The target is the sugar 3,4-ketoisomerase QdtA cupin domain-containing protein from a Nitrosopumilaceae archaeon; cupins are compact β-barrel folds. The binder is a nanobody, a single antibody domain that mostly uses three loops, CDR1 to CDR3, to make contact. Residues are numbered sequentially along each chain shown.

Target sequence: MKPPRVEDLPRRIDLERHVTRSTGDRAPNGHLTVVWRDWDEILDHPPRMVYLTSVDKGGRKGPHLHLRRNSYFLCTGGAVVFVIRTGGGYQEIKLSESDAAMVYVPRNFASAHVNISDGPSQVLALADLAWRPDDNEMENVEFDGYDWGKWAAGAG

Starting nanobody: QVQLVETGGGLVQAGGSLRLSCAASGNIKSIYIYGWFRQAPGKQRELVAAIIDEDNIYYADSVKGRFTISRDNTKGSVYLQMNSLKPEDTAVYYCAAYTRRSYNRFRSYWGRGTQVTVSS

This is the structural model for those sequences.
């Protein structure tokens, strides 16, 4: 396997966010966060799958290793920490529903996310490759020696 | 519009340490990622370490636990602390800086490199 390029490293991607205003009095009334827009060049092509996934309090998704899929994750409810296995160990990236950011998990980087909030968590995902049956594209893996317990008991 | 100058290379015995420094000049506030690459004779250039911030650092498997990357955004500097050096770490080390053209696209800038030689 070739060494990764900088473009192929897991990372936080900050998103464009704007204050929105009432049409009447121009008072601030919320925000608009741009998750995907074709001319931002976040992905090489439009997403091939977009999905929501939830994790109950105290729960975790993964670790999973994708051999061909690149994924971009936004926290839409609660808070999570993404744990990504890298060449130097594990990278930990927290996201909450208030963050205008995604976590980029490229193919060949095994990852998991842990709910670190006091209630359920929800993550929106953009993927450049759709799930298909019998594709053998995703593997379950273990993070040997990783202390998942540090996120327990309302960590966050 | 970014220029990079590496310093700190040299000859060191196996087990020794070196600290590489890279000074960026020009539009240093636009630098999103710094990286250190190395190229040994007869081998392809490889990414050794990269840093966005203290929470977003990558190391190649071959240097994990021995090398530490850090950056100083005020000075526009990036450092590579190399400990427990081995003869296989012998290479020309290049500093690289990346500015964003878009969210996942970068323009890269490169130093001219500094030689690190580790003798047994």
């Amino acid at each position: 396997m070739k060494p990764p390029r900088v473009e192929d490293l897991p990372r936080r991607i900050d998103l464009e966010r704007h204050v929105t205003r009432s049409t009447g009095d121009r008072a601030p009334n919320g925000h608009l966060t741009v998750v995907w827009r074709d001319w931002d060049e976040i992905l090489d092509h439009p997403p091939r799958m977009v999905y929501l996934t939830s994790v109950d309090k105290g729960g975790r998704k993964g670790p999973h290793l994708h051999l061909r899929r690149n994924s971009y994750f936004l926290c839409t409810g609660g808070a999570v920490v993404f744990v990504i296995r890298t060449g130097g160990g594990y990278q930990e990236i927290k996201l909450s529903e208030s963050d205008a950011a995604m976590v980029y998990v490229p193919r060949n980087f095994a990852s998991a996310h842990v709910n670190i909030s006091d209630g359920p968590s929800q993550v929106l995902a953009l993927a450049d490759l759709a799930w298909r049956p019998d594709d053998n594209e995703m593997e379950n893996v273990e993070f040997d020696g990783y202390d998942w317990g540090k996120w327990a008991a309302g960590a966050g | 519009q970014v220029q990079l100058v590496e310093t700190g290379g040299g000859l060191v015995q196996a087990g020794g340490s070196l600290r590489l420094s890279c000074a960026a000049s020009g539009n240093i506030k636009s630098i999103y990622i710094y990286g250190w690459f190395r190229q040994a004779p007869g081998k392809q250039r490889e990414l050794v370490a990269a840093i966005i911030d203290e929470d977003n650092i990558y190391y190649a498997d071959s240097v994990k636990g021995r090398f530490t990357i850090s950056r100083d955004n005020t000075k526009g500097s990036v450092y590579l602390q190399m400990n427990s050096l081995k003869p296989e770490d012998t290479a020309v080390y290049y500093c690289a800086a990346y500015t964003r053209r878009s969210y996942n696209r970068f323009r890269s800038y490169w130093g001219r490199g500094t030689q690190v030689t580790v003798s047994s």

Every structure and every effect on binding described here is computed; nothing was measured at the bench.

In the starting model, the nanobody sits on the target's N-terminal stretch and the loops beside it. From CDR1, binder I33 rests against target V6, and Y32 hydrogen-bonds to the backbone of R12. In CDR2, I52 touches R11, N56 hydrogen-bonds to Q91, Y58 sits against P4 and L9, and Y59 meets G88. CDR3 supplies Y98 against V6, F106 against E7 and R11, and Y103 and N104 around I13, D40 and I42, while R105 forms a salt bridge with D44. Framework residues E46, L47 and K64 add contacts at the edges. So the surface is mixed: greasy patches, exposed backbone and some acidic side chains.

### Variant 1: I33→L/Y58→R/S102→D

The changes touch all three CDRs. I33 sits against target V6, Y58 against P4 and L9, and S102 lies near D40 and E41 with little real contact. Together they are predicted to be very harmful, so the start remains the best design so far. The model gives no trustworthy placement for the variant, so no new contacts can be read. One likely problem is charge: arginine replaces an aromatic ring on a greasy patch, and aspartate arrives near two acids. The three effects can't be separated here.

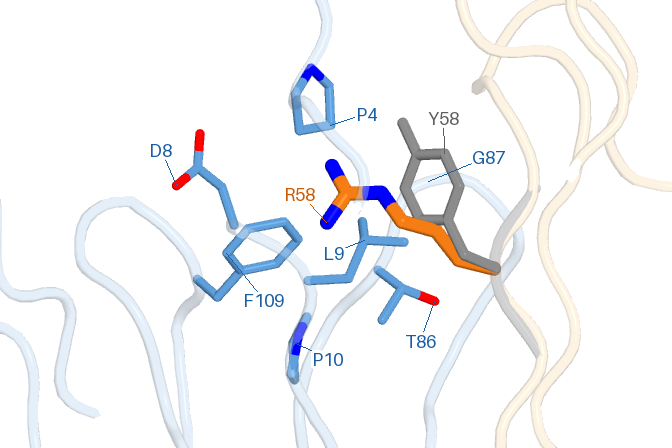
Y58→R laid onto the earlier design's pose, with the old side chain gray, the new one orange and target residues blue, including P4, L9 and F109. Here and below, any dashes link polar atoms that lie close in one sampled model; some don't hold up in repeat predictions, and the text doesn't count them.

### Variant 2: Y58→I/N104→Q/F106→L

Y58 again covers P4 and L9. N104 hydrogen-bonds to R11, Y72 and the backbone of I42, and also touches I42's side chain. F106 sits against E7 and R11. With all three replaced, computed binding goes down, and the starting design stays in place. The variant's own contacts are too uncertain to describe. Two aromatic rings are lost and N104's side chain grows longer, and any of these could plausibly contribute.

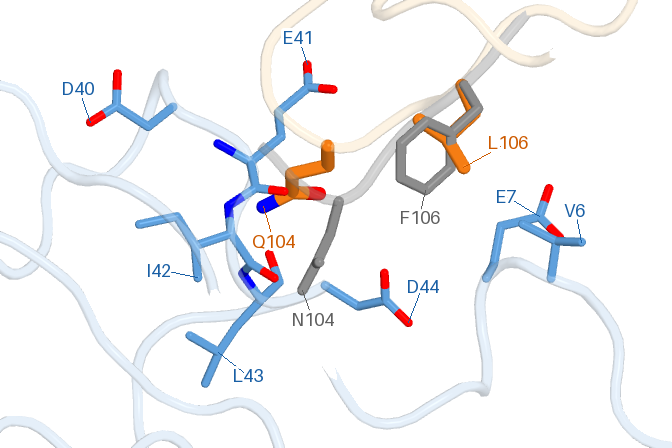
N104→Q and F106→L laid onto the earlier design's pose, near target residues V6, E7, I42 and D44.

### Variant 3: Y98→V

This is a single change in CDR3, where Y98 rests against target V6. The variant underperforms in silico, and the best design so far is unchanged. Its pose isn't reliable enough to show what valine does, but valine is much smaller than tyrosine and has no ring, so it probably covers V6 less well.

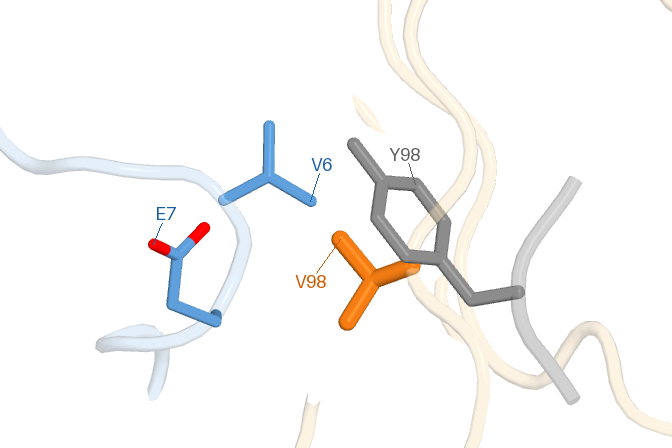
Y98→V, close to target residues V6 and E7.

### Variant 4: Y98→F/S102→G/Y103→L

Y98 contacts V6, and S102 just reaches D40 and E41. Y103 does more: it touches I13, D40 and I42 and hydrogen-bonds to the backbone of E16. As a set, the changes are predicted to be harmless, with computed binding about level, and they are not carried forward. F98 keeps the V6 contact, G102 has no steady one, and L103 holds on to D40 and I42 but loses I13 and the E16 bond. The V6 contact evidently doesn't need tyrosine's hydroxyl.

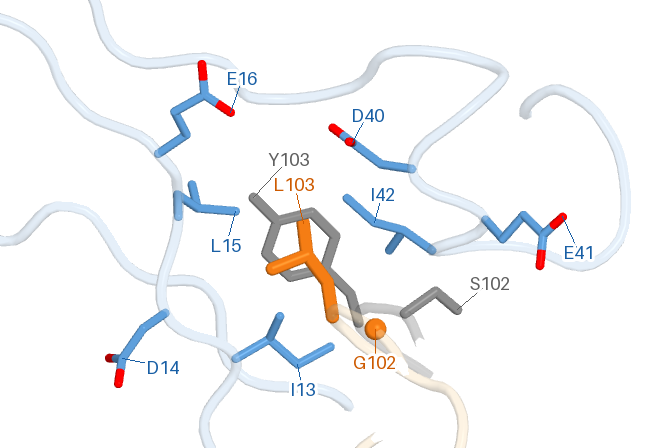
Y103→L and S102→G, beside target residues I13, E16, D40 and I42.

### Variant 5: Y32→K

Y32, in CDR1, hydrogen-bonds to the backbone of target R12. With lysine there, the modelled interaction gets weaker, and the starting design still leads. No dependable pose comes with the result. Lysine brings positive charge to a stretch that already holds R11 and R12, so repulsion is a reasonable suspect.

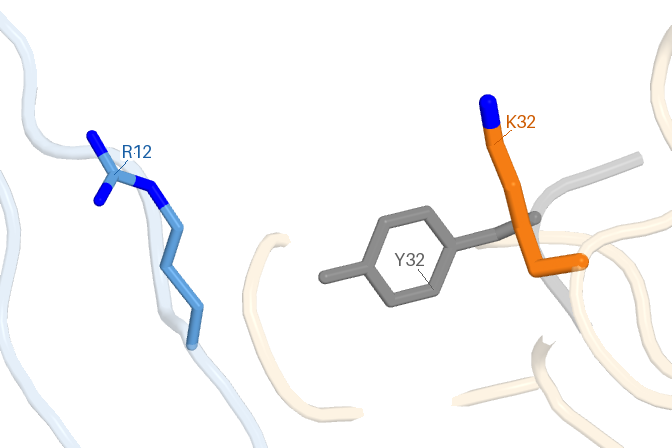
Y32→K, beside target residue R12.

### Variant 6: Y59→L

Y59 sits in CDR2 and contacts target G88. Exchanging it for leucine is predicted to be very helpful, and this variant becomes the best design so far. L59 touches both G87 and G88, and its backbone now hydrogen-bonds with the backbone of T86. Nearby, I57 also gains a backbone hydrogen bond to T86. Perhaps the less bulky side chain lets the two chains sit closer at these glycines.

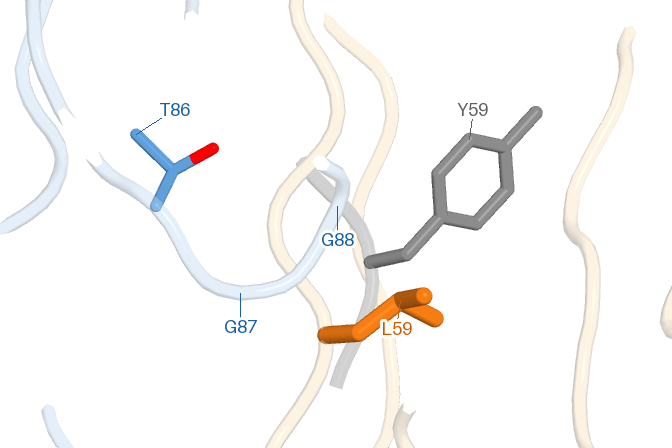
Y59→L, beside target residues T86, G87 and G88.

### Variant 7: L59→Y/Y103→R/N104→F

L59 goes back to tyrosine, giving up a residue that contacts G87 and G88 and pairs with T86's backbone. Y103 currently hydrogen-bonds to E16 and touches I42. N104 hydrogen-bonds to R11 and to the backbone of I42, and touches I13 and I42. The modelled interface deteriorates sharply, and the Y59→L design is kept. Y59 contacts only G88, and the T86 bonds disappear. R103 forms a salt bridge with E16, while F104 gains greasy contacts but loses its side-chain hydrogen bonds. That loss of polarity may matter, though the three changes can't be told apart.

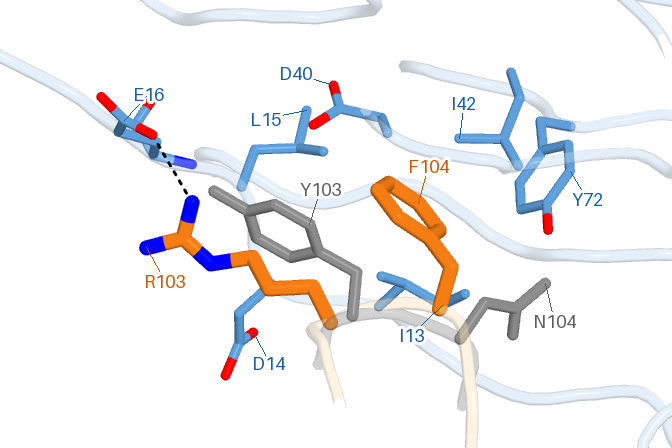
N104→F and Y103→R, among target residues I13, E16, D40, I42 and Y72.

### Variant 8: N104→H

Here N104 changes alone, starting from the same contacts with R11, I13 and I42. The variant is predicted to be harmful, and the best design so far holds. H104 makes plenty of contacts, with hydrogen bonds to R11, Y72 and the backbones of I42 and D44. Elsewhere, though, F37 loses V6, E46 loses P3 and L47 loses L9. The larger ring may shift the nanobody, trading framework contacts for local ones.

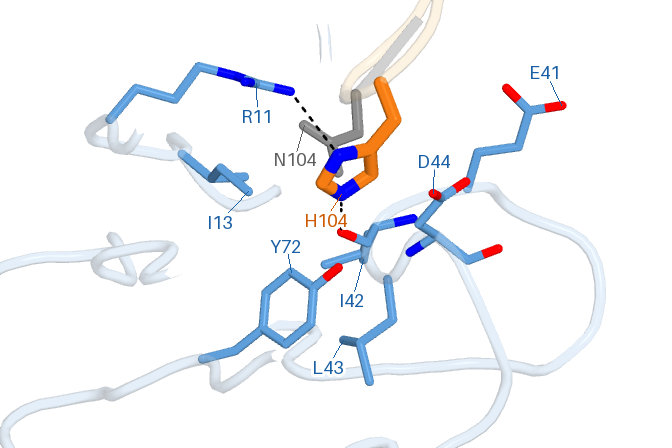
N104→H, among target residues R11, I42, D44 and Y72.

### Variant 9: I52→Y/E54→D/Y98→F

I52 touches target R11, E54 has no steady contact, and Y98 sits against V6. With these changes, computed binding goes up, and the variant becomes the best design so far. Y52 hydrogen-bonds to the backbone of P10, D54 still touches nothing steadily, and F98 keeps V6. Additional contacts appear from I57 to G88, R100 to the backbone of R12, and F106 to V6. Tyrosine's polar hydroxyl is a likely asset at 52, but the gain belongs to the set.

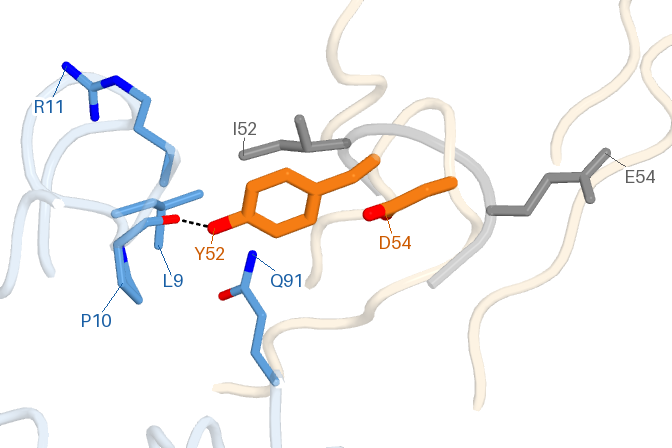
I52→Y and E54→D, near target residues L9, P10, R11 and Q91.

### Variant 10: L59→Y/Y103→W/R105→L

L59 holds T86, G87 and G88. Y103 now touches L15, E16, D40 and I42 and hydrogen-bonds to E16. R105 forms salt bridges with E41 and D44 and hydrogen-bonds to E41's backbone. Replacing all three makes the variant underperform badly in silico, so it is dropped. Its modelled pose is too unsure to interpret. Losing arginine's positive charge beside two acids is one probable cost among several.

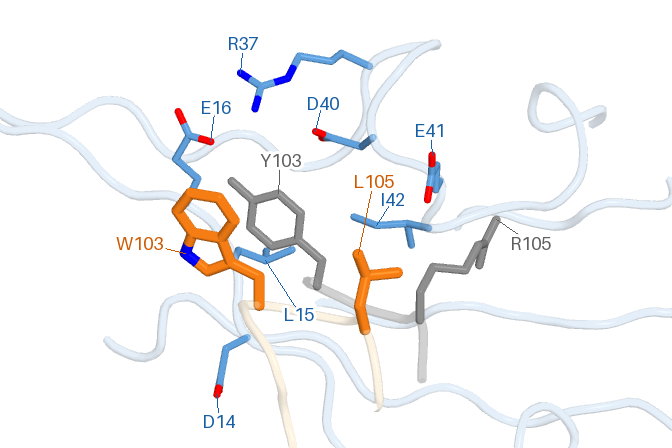
Y103→W and R105→L, near target residues E16, D40, E41 and I42.

### Variant 11: Y52→W

Y52 hydrogen-bonds to the backbone of target P10. Tryptophan is predicted to be very harmful here, and the best design so far keeps its tyrosine. W52 contacts L9 instead, and the bond to P10 is gone. A bigger aromatic surface apparently doesn't make up for the lost polar contact.

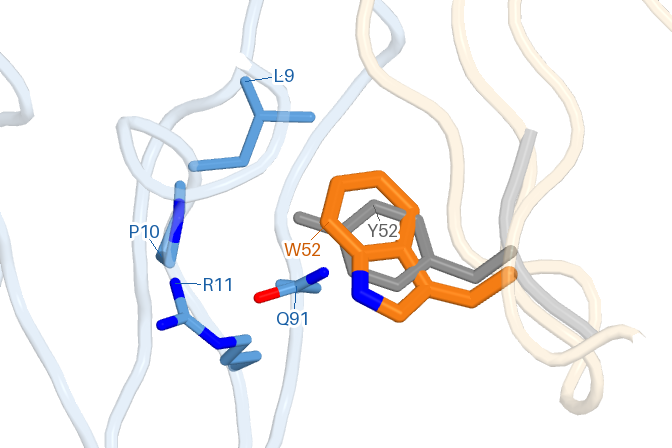
Y52→W, near target residues L9, P10, R11 and Q91.

### Variant 12: I33→M

I33 rests against target V6. With methionine, the modelled interface deteriorates, and the change is not kept. M33 reaches both V6 and L9, and new hydrogen bonds run from Y32 to R12's backbone and from N56 to E92's backbone. Against that, I57 loses G88, L59 loses G87 and F106 loses E7. Methionine's longer, more flexible side chain may disturb the fit around it.

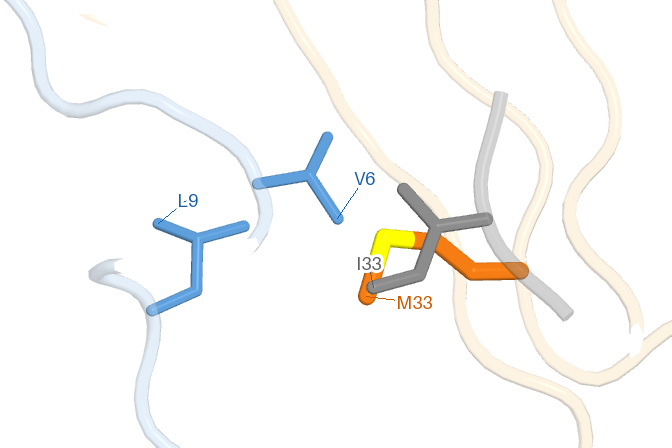
I33→M, beside target residues V6 and L9.

### Variant 13: Y103→I

Y103 touches L15, E16, D40 and I42 and hydrogen-bonds to E16. The change to isoleucine outperforms in silico, and this variant becomes the best design so far. I103 touches only D40 and I42, so the contact list is shorter and doesn't explain the gain.

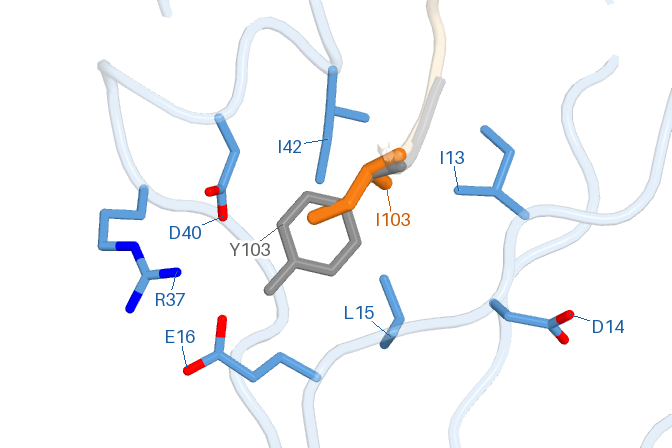
Y103→I, among target residues L15, E16, D40 and I42.

### Variant 14: R105→M

R105 hydrogen-bonds to the backbone of E41 and forms salt bridges with E41 and D44. Methionine makes the modelled interaction much weaker, and arginine stays. M105 has only a marginal contact with E41. Y52 gains R11 and Q91, but I33 and L47 both lose V6. An uncharged side chain can't form salt bridges with the two acids, which probably accounts for much of the drop.

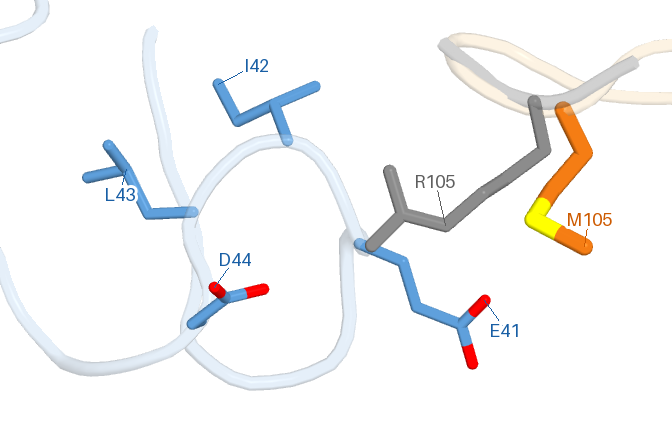
R105→M, near target residues E41, I42 and D44.

### Variant 15: Y32→W

Y32 now sits against target R11. Tryptophan is predicted to be harmful, and the best design so far is unchanged. W32 still touches R11, but L47 loses V6 and R100 loses its hydrogen bond to R12's backbone. The direct contact looks intact, so the cause is unclear; the larger ring may disturb its neighbors.

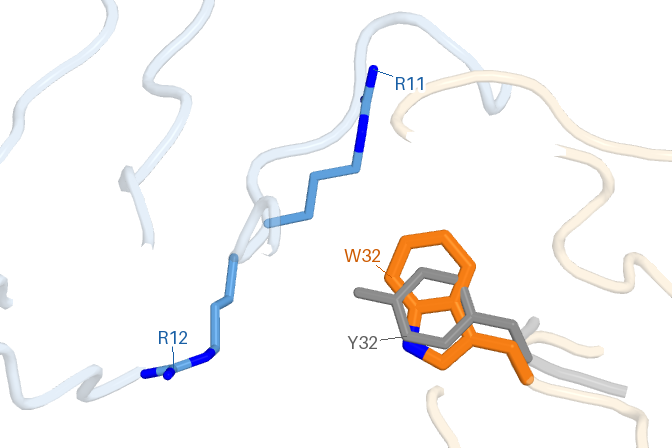
Y32→W, beside target residues R11 and R12.

### Variant 16: Y58→S

Y58 contacts P4, L9 and F109. With serine, computed binding goes down steeply, and the change is rejected. S58 touches T86 instead, while F37 and L47 both lose V6. Serine is too small and polar to replace a large aromatic ring on this greasy patch.

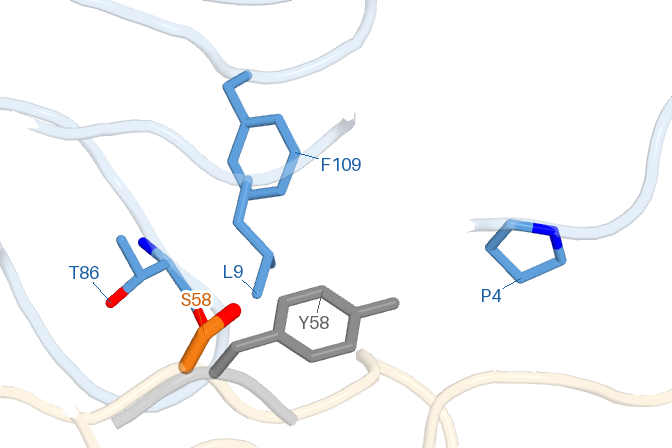
Y58→S, near target residues P4, L9, T86 and F109.

### Variant 17: I33→R/Y52→T/I57→V

I33 sits against V6. Y52 touches P10 and hydrogen-bonds to its backbone, and I57 contacts G88 with a backbone hydrogen bond to T86. The combination is predicted to be very harmful and is discarded. No reliable pose supports a contact-level reading. Placing a charged arginine against greasy V6 is a likely fault, but its share is unknown.

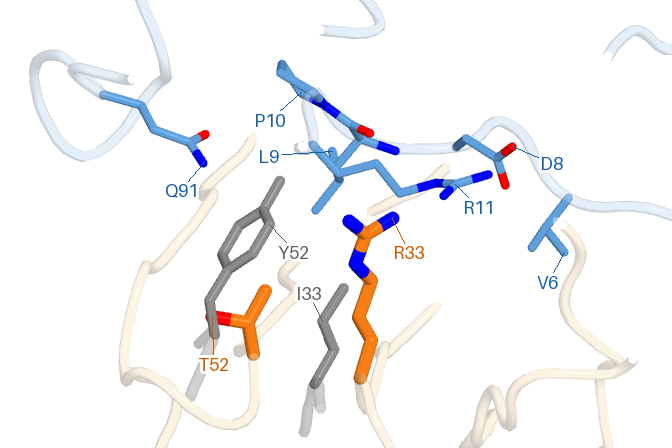
I33→R and Y52→T, near target residues V6, L9, P10 and R11.

### Variant 18: Y58→R

This is the arginine change from the first variant, now alone, at the residue covering P4, L9 and F109. The modelled interaction becomes far weaker, and tyrosine stays. The pose is again unreliable, but charge fits poorly on a greasy, partly aromatic patch.

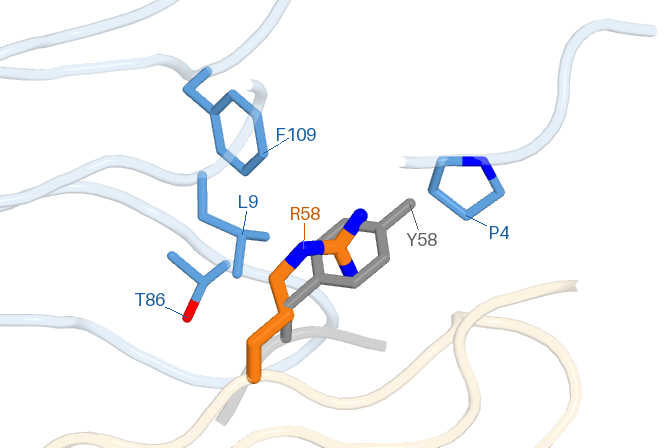
Y58→R, near target residues P4, L9, T86 and F109.

### The final design and what the target wants

The overall best is the Y103→I variant, which carries Y59→L, I52→Y, E54→D, Y98→F and Y103→I relative to the start. Its computed binding is far better than the starting design's, and its modelled interface is confident.

Final nanobody: QVQLVETGGGLVQAGGSLRLSCAASGNIKSIYIYGWFRQAPGKQRELVAAIYDDDNIYLADSVKGRFTISRDNTKGSVYLQMNSLKPEDTAVYYCAAFTRRSINRFRSYWGRGTQVTVSS

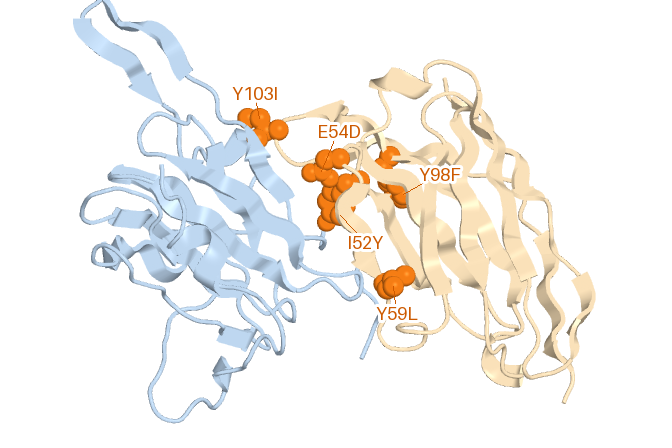
The whole final complex, target pale blue and binder pale orange, with the side chains that differ from the start as orange spheres.

The predictions favor a binder that covers the greasy N-terminal patch snugly. Position 58 wants tyrosine against P4, L9 and F109: arginine and serine each fail alone, and isoleucine sits in a losing set. Position 33 favors isoleucine on V6; methionine alone does worse, as do sets containing leucine or arginine. At 98, keep an aromatic ring, since phenylalanine is tolerated in two sets while valine alone loses ground.

Around T86 to G88, leucine at 59 is strongly preferred over the original tyrosine. At 52, tyrosine arrives in a winning set, and tryptophan is much worse. Position 32 also favors tyrosine over lysine or tryptophan.

In CDR3, keep arginine at 105 to meet E41 and D44; methionine alone costs a lot. Asparagine at 104 suits the mixed site around R11 and I42, and histidine is worse despite its many contacts. Isoleucine is the best residue tried at 103, for reasons the contacts leave open. Phenylalanine at 106 was only replaced within a losing set, so the case for it is weaker.

Above all, avoid positive charge on the greasy patch or beside R11 and R12, avoid removing it beside the acids, and don't assume that a larger side chain or a longer contact list means better binding.